Tuning a nanobody against a bacterial RidA protein

The target is a bacterial protein of the RidA family. The site is a largely helical patch with an adjoining loop and several acidic side chains, and the binder is a nanobody that reaches it through CDR2 and CDR3.

Target sequence: MSIERLETKQRMSRIVKHNGTIYLCGQVAADALTGIQEQTQTMLDKVESLLEQAGSDKEHILSATIYIRDMKDFAAMNEVWDAWVPEGFAPARACVEARMARAELLVEISVIAAEK

Starting nanobody: DVQLVESGGGLVQPGGSLRLSCAASGRTISKDIVGWFRQAPGKEREFVVAIWPNGFTNDAVSLEGRFTISRDNAKNTVYLQINSLRPEDTAVYYCASFPYRPFYTSRNPEYYDYWGQGTLVTVSS

Predicted complex (target, then binder):
Amino acid sequence: MSIERLETKQRMSRIVKHNGTIYLCGQVAADALTGIQEQTQTMLDKVESLLEQAGSDKEHILSATIYIRDMKDFAAMNEVWDAWVPEGFAPARACVEARMARAELLVEISVIAAEK
Amino acid sequence: DVQLVESGGGLVQPGGSLRLSCAASGRTISKDIVGWFRQAPGKEREFVVAIWPNGFTNDAVSLEGRFTISRDNAKNTVYLQINSLRPEDTAVYYCASFPYRPFYTSRNPEYYDYWGQGTLVTVSS
């Protein structure tokens, strides 16, 4: 099976598809000068948009790894996540503390999904 | 016809507190993002704080948490509590709102559909 790469840039592709599986590049907030809950919401808006472009949706997410800058924000981030996840379709999720590429970023997500 | 009307501005002493109100008519703002912006004489309009329908907030880091937003849906009103007032807080304060839309961020004034006329806050020396 061939590998399909969408929106390929020098350092990365935004979407990679192979054998019915979709890999998204890491997603971050639209505005990194906002607080954890707005960063989480706009980050998830981007995830949802890329999934739709790739022929998937948030009911078909297989794996989600959330990188959070400081675990003090874990509960506030989860309020946004829990409202976003469709009932009965939660992905395999991990959330771990990490420093992201820019100091303003409070959260980042890596998503693997299945095609619809 | 949609109106946002700010009130509660006035003259205050440094270190004091003030509560501004933003009353909405013609539209229920309980499902809107509501933000406060301010503009000092000769300066660009700047973001102060916003509240989302589910109650989470985003405030400008440079304001050091001195500005607290709250919402009273029964009165279709949003409040801005300003504490530890400083002379540099002197500005016209504007209330604004827009319904939630994906990718729209609370800090960008171009995303706000409705704007109030402003209320003046003056912090004396």
């Amino acid at each position: 099976m061939s590998i399909e790469r969408l929106e390929t840039k020098q350092r990365m592709s935004r979407i990679v598809k192979h054998n019915g599986t979709i890999y998204l590049c890491g997603q971050v907030a639209a505005d990194a000068l906002t607080g954890i809950q707005e960063q989480t919401q706009t980050m998830l808006d981007k995830v949802e948009s890329l999934l739709e472009q790739a022929g998937s949706d948030k009911e078909h997410i297989l794996s989600a790894t959330i990188y959070i800058r400081d675990m003090k924000d874990f509960a506030a981030m989860n309020e946004v996540w829990d409202a976003w996840v469709p009932e009965g379709f939660a992905p395999a999720r991990a959330c771990v503390e990490a420093r992201m590429a820019r100091a303003e970023l409070l959260v980042e997500i890596s998503v693997i999904a299945a095609e619809k | 016809d949609v109106q946002l009307v700010e009130s509660g501005g006035g003259l205050v002493q440094p270190g004091g507190s003030l509560r501004l109100s933003c009353a909405a008519s013609g539209r229920t703002i309980s499902k809107d993002i509501v933000g406060w912006f301010r503009q000092a004489p000769g300066k660009e309009r700047e973001f102060v704080v916003a509240i989302w329908p589910n109650g989470f907030t985003n405030d400008a880091v440079s304001l050091e948490g001195r500005f607290t937003i709250s919402r009273d849906n029964a009165k279709n009103t949003v409040y801005l509590q300003i504490n530890s007032l400083r002379p540099e807080d002197t500005a016209v304060y504007y209330c604004a709102s827009f319904p939630y839309r994906p990718f729209y961020t609370s800090r960008n004034p171009e995303y706000y559909d409705y704007w109030g006329q402003g209320t003046l806050v003056t912090v004396s020396s």

Numbering runs sequentially along each chain, without an antibody scheme. Every structure and outcome here is computed rather than measured. Each mutant changes the current lead, initially the starting nanobody, and is compared with it.

Q: Is there any binding benefit from Trp52→Tyr/Tyr100→Val?

A: None; the pair is a large predicted liability. In the current lead, Trp52 of CDR2 rests against target Glu38 and Gln41, while Tyr100 of CDR3 hydrogen-bonds to target Asp45. The mutant cannot be placed reliably, but valine's side chain cannot make that bond, and a smaller ring at 52 may cover less surface.

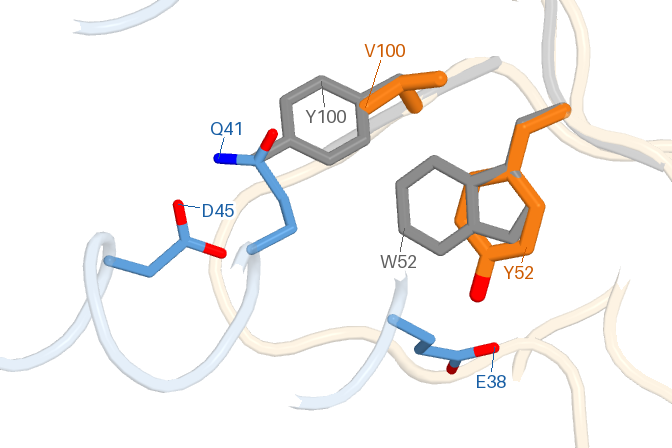
Trp52→Tyr/Tyr100→Val overlaid on the current lead's pose, with old side chains gray, new ones orange, and target Glu38, Gln41 and Asp45 blue. Each close-up shows one of several predicted models, with close polar atoms joined by dashes; the text follows the consensus of the predictions, so the two can differ.

Q: Does Phe103→Tyr/Pro109→Ala improve complementarity with the target?

A: No, predicted binding worsens. In CDR3, Phe103 lies against target Asp45, Lys46 and Ser49, whereas Pro109 makes no lasting contact. Losing proline might loosen the loop, but the new pose is uncertain and neither change can be singled out.

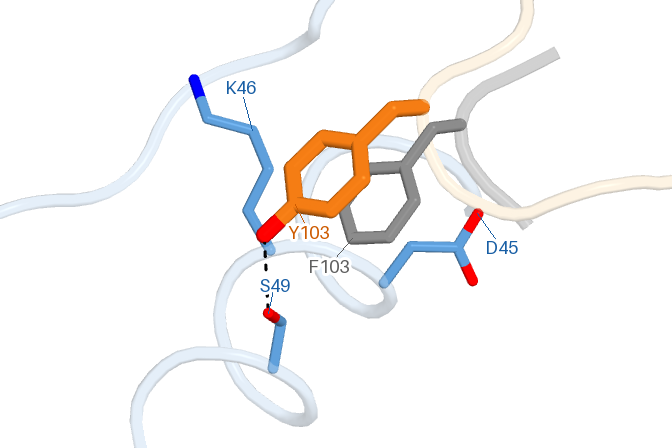
Phe103→Tyr beside target Asp45, Lys46 and Ser49.

Q: Does Tyr100→Ile/Pro102→Phe hold the target more firmly than the current lead does?

A: No, far less firmly, by prediction. Both original residues meet target Asp45, Tyr100 through a hydrogen bond and Pro102 through packing. No dependable pose emerges, perhaps because the acid loses a polar partner and gains bulky, greasy neighbours.

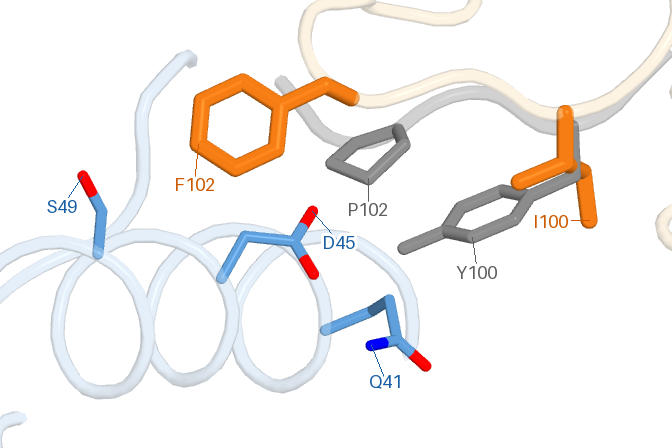
Tyr100→Ile/Pro102→Phe overlaid near target Gln41, Asp45 and Ser49.

Q: What happens to binding with Thr57→Asn/Thr105→His?

A: It is predicted to get much weaker. Thr57 in CDR2 only grazes target Gln37, while Thr105 in CDR3 sits against target Asp31. Histidine may be too large there, though no trustworthy pose is available to check.

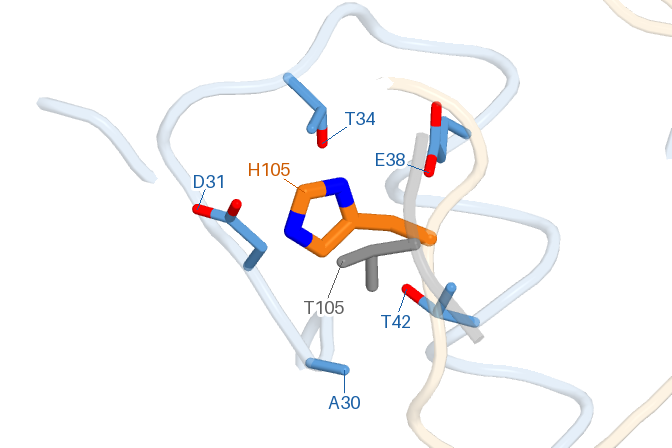
Thr105→His among target Ala30, Asp31, Thr34 and Glu38.

Q: Is Tyr100→Arg/Phe103→Tyr tolerated without loss of affinity?

A: Yes, and predicted affinity even improves greatly. Arg100 replaces the hydrogen bond to target Asp45 with a salt bridge and also leans on target Gln41. Tyr103 keeps phenylalanine's packing and backbone bond to target Asp45, and adds a hydrogen bond to target Ser49. Both the charge pairing and the added hydroxyl plausibly help. This mutant becomes the current lead.

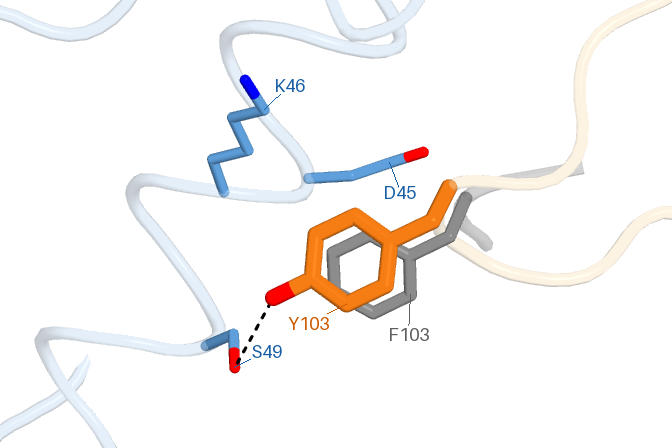
Phe103→Tyr with target Asp45, Lys46 and Ser49.

Q: Does Thr57→Val/Tyr104→Thr bring any binding benefit?

A: None; it is a predicted liability. Val57 loses the faint touch on target Gln37, and position 104 in CDR3 still just brushes target Thr42. Binder Phe56 also loses contact with target Glu38, suggesting that these peripheral residues help position their neighbours.

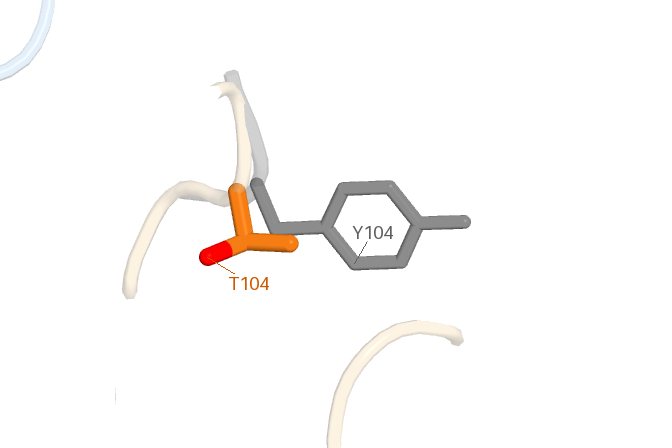
A close-up of Tyr104→Thr.

Q: Does Arg100→Gln/Ser106→Pro improve the fit at the interface?

A: No, modelled binding worsens sharply. Arg100 pairs with target Asp45, and Ser106 in CDR3 hydrogen-bonds to target Glu38 through both backbone and side chain. The mutant's placement is unresolved, but glutamine lacks the charge and proline has neither a hydroxyl nor a backbone NH, so both anchors probably suffer.

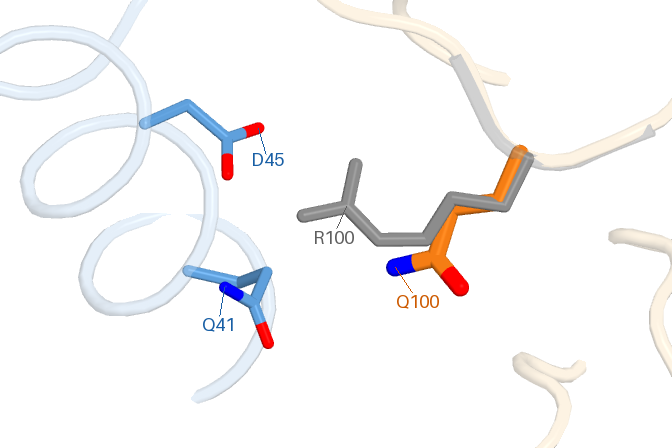
Arg100→Gln overlaid near target Gln41 and Asp45.

Q: Does Phe56→Met/Tyr103→Asn leave the target bound more firmly?

A: No, less firmly, by prediction. In CDR2, Met56 keeps phenylalanine's contacts with target Gln37, Glu38 and Gln41 but misses Val80. Asn103 holds on to target Asp45 while losing Lys46 and Ser49. The rings seem to cover surface that these replacements cannot.

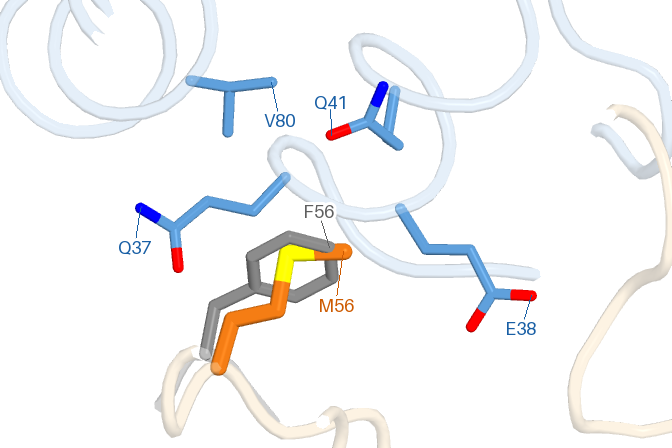
Phe56→Met beside target Gln37, Glu38, Gln41 and Val80.

Q: What happens if we go with Asn54→Gln/Tyr103→Trp?

A: Predicted binding improves. Asn54 in CDR2 hardly reaches target Gln41, while glutamine, one carbon longer, hydrogen-bonds to it. Trp103 gives up target Ser49 but keeps the backbone bond to Asp45 and the packing against Asp45 and Lys46. The new bond, the broader ring or both could be responsible. The current lead takes on both changes.

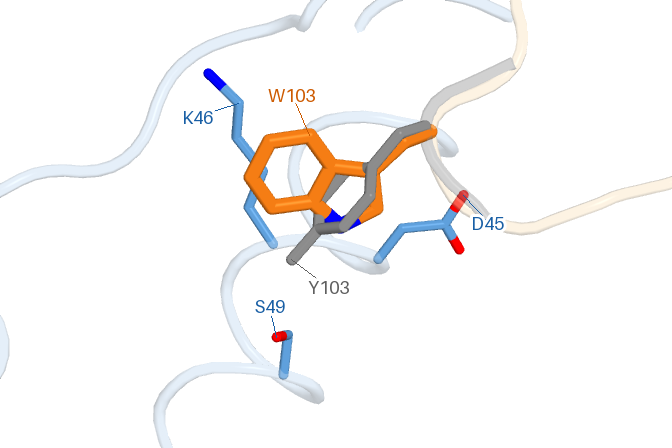
Tyr103→Trp beside target Asp45, Lys46 and Ser49.

Q: Is Phe56→Leu/Arg107→Lys tolerated without loss of affinity?

A: No, the predicted loss is large. Phe56 spans target Gln37, Glu38, Gln41 and Val80, while Arg107 in CDR3 forms a salt bridge with target Asp31 and lies along Leu33 and Thr34. The mutant finds no convincing pose despite keeping hydrophobicity and charge, so shape probably matters at one position or both.

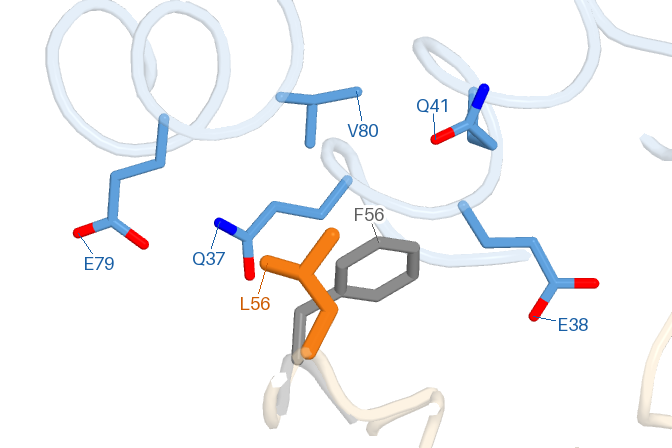
Phe56→Leu overlaid near target Gln37, Glu38, Gln41 and Val80.

Q: Any binding benefit from Thr105→Val/Ser106→Asp?

A: None; it is a severe predicted liability. Thr105 nestles against target Ala30 and Asp31, and Ser106 bonds to target Glu38. The new geometry is uncertain, but aspartate would set one negative charge beside another, a likely source of repulsion.

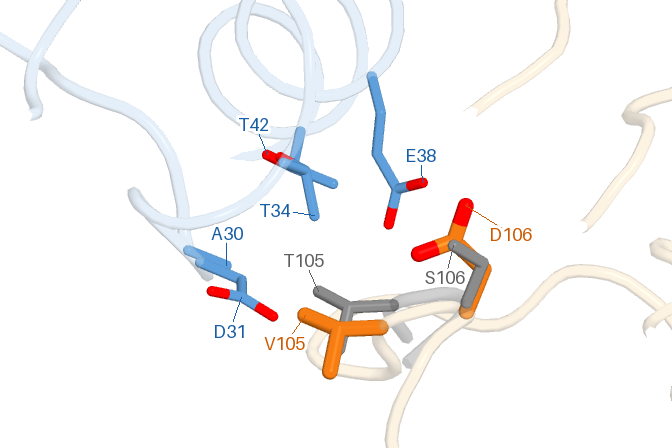
Thr105→Val/Ser106→Asp overlaid near target Ala30, Asp31 and Glu38.

Q: Does Phe56→Leu/Trp103→Tyr improve complementarity?

A: No, computed binding is far worse, with no reliable pose. Tyrosine at 103 already sits well against target Asp45 and Lys46 in the previous lead, so suspicion falls mainly on Leu56, which may not match the ring's reach from target Gln37 to Val80.

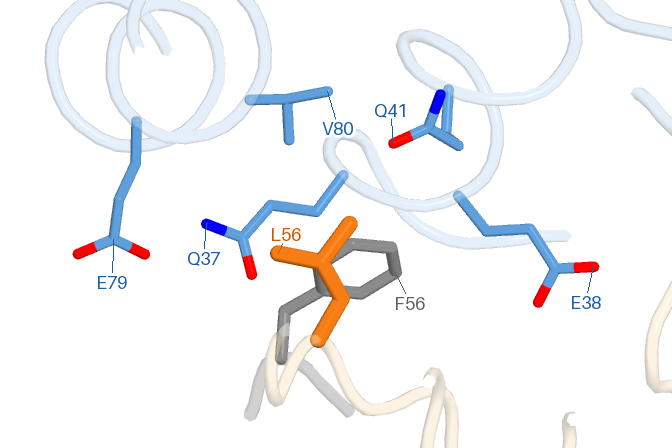
Phe56→Leu with target Gln37, Glu38, Gln41, Glu79 and Val80.

Q: Is the target held more firmly with Trp103→Leu/Ser106→Arg?

A: No, it is expected to be held far less firmly. Trp103 covers target Asp45 and Lys46, and Ser106 bonds to target Glu38. Arginine's charge should suit that acid, but its bulk may not fit, and leucine offers less surface than tryptophan. Without a settled pose, the cause stays open.

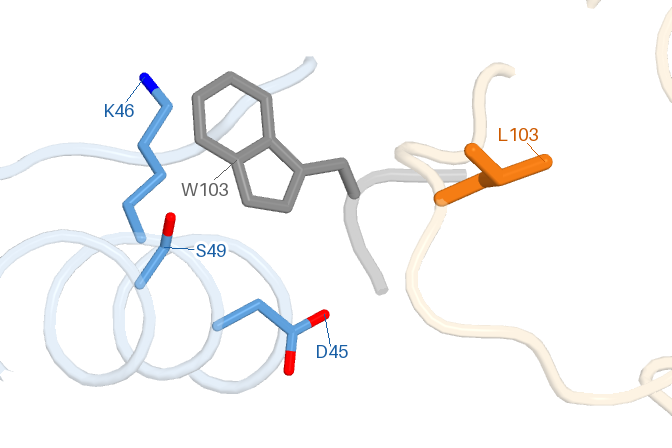
Trp103→Leu overlaid near target Asp45, Lys46 and Ser49.

Q: What happens to binding with Pro102→Ala/Trp103→Phe?

A: Nothing really; predicted binding is roughly unchanged. Alanine touches target Asp45 as proline does, and Phe103 keeps tryptophan's contacts while also reaching target Ser49. A small residue followed by an aromatic one appears sufficient. The current lead stays as it is.

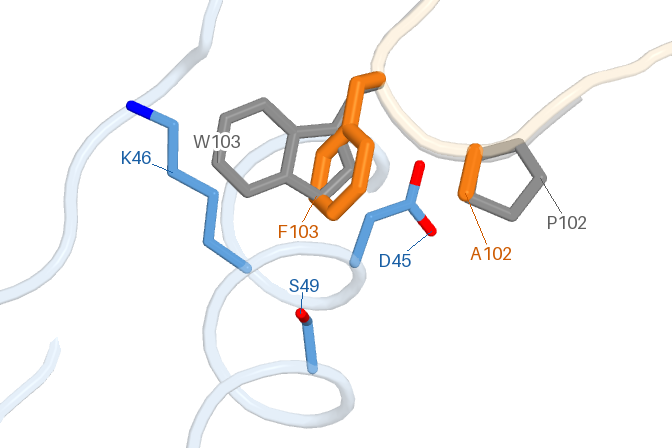
Pro102→Ala/Trp103→Phe beside target Asp45, Lys46 and Ser49.

Q: Is Pro102→Ile/Thr105→Glu tolerated without loss of affinity?

A: No, predicted affinity falls steeply. Pro102 sits against target Asp45, and Thr105 against target Ala30 and Asp31. The mutant has no clear placement, but isoleucine may crowd the helix, and glutamate may be repelled by target Asp31 and Glu38.

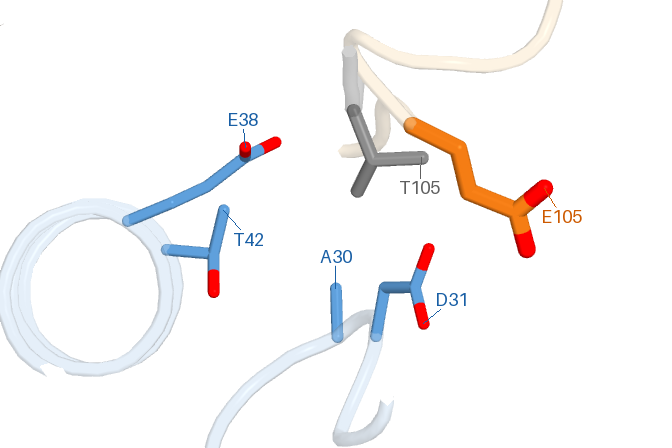
Thr105→Glu among target Ala30, Asp31, Glu38 and Thr42.

Q: Is there any binding benefit from Ser106→Asp/Arg107→Glu?

A: None; the pair is a major predicted liability. Ser106 and Arg107 partner target Glu38 and Asp31, respectively. Making both acidic probably turns attraction into repulsion, and no credible pose results.

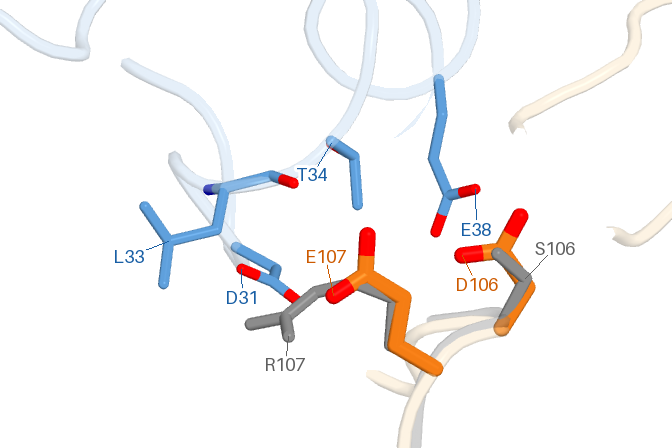
Ser106→Asp/Arg107→Glu overlaid near target Asp31, Leu33, Thr34 and Glu38.

The best design overall carries Asn54→Gln/Tyr100→Arg/Phe103→Trp. It is predicted to bind far better than the starting nanobody, with moderate confidence in the modelled interface.

Final nanobody: DVQLVESGGGLVQPGGSLRLSCAASGRTISKDIVGWFRQAPGKEREFVVAIWPQGFTNDAVSLEGRFTISRDNAKNTVYLQINSLRPEDTAVYYCASFPRRPWYTSRNPEYYDYWGQGTLVTVSS

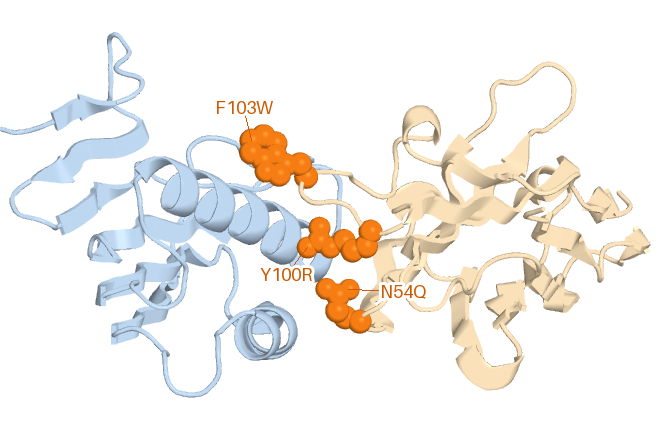
The final complex, with the target pale blue, the binder pale orange and side chains that differ from the start as orange spheres.

The predictions favor a binder that gives the target's acids suitable partners: Arg100 for target Asp45, a small hydrogen-bonding Ser106 for target Glu38, and Arg107 for target Asp31. They also favor aromatic packing, with Trp52 over target Glu38, Gln41 and Thr42, Phe56 reaching target Val80, and a ring at 103 across target Asp45 and Lys46. Binder amides add hydrogen bonds, from Gln54 to target Gln41 and from Asn58 to the backbone of target Gly35.

Because the changes come in pairs, preferences at single positions remain inferences. With that caution, the predictions favor keeping binder positions 102 and 105 compact, and avoiding aliphatic side chains at 100, the loss of a ring at 56 or 103, and acidic residues at 105 through 107.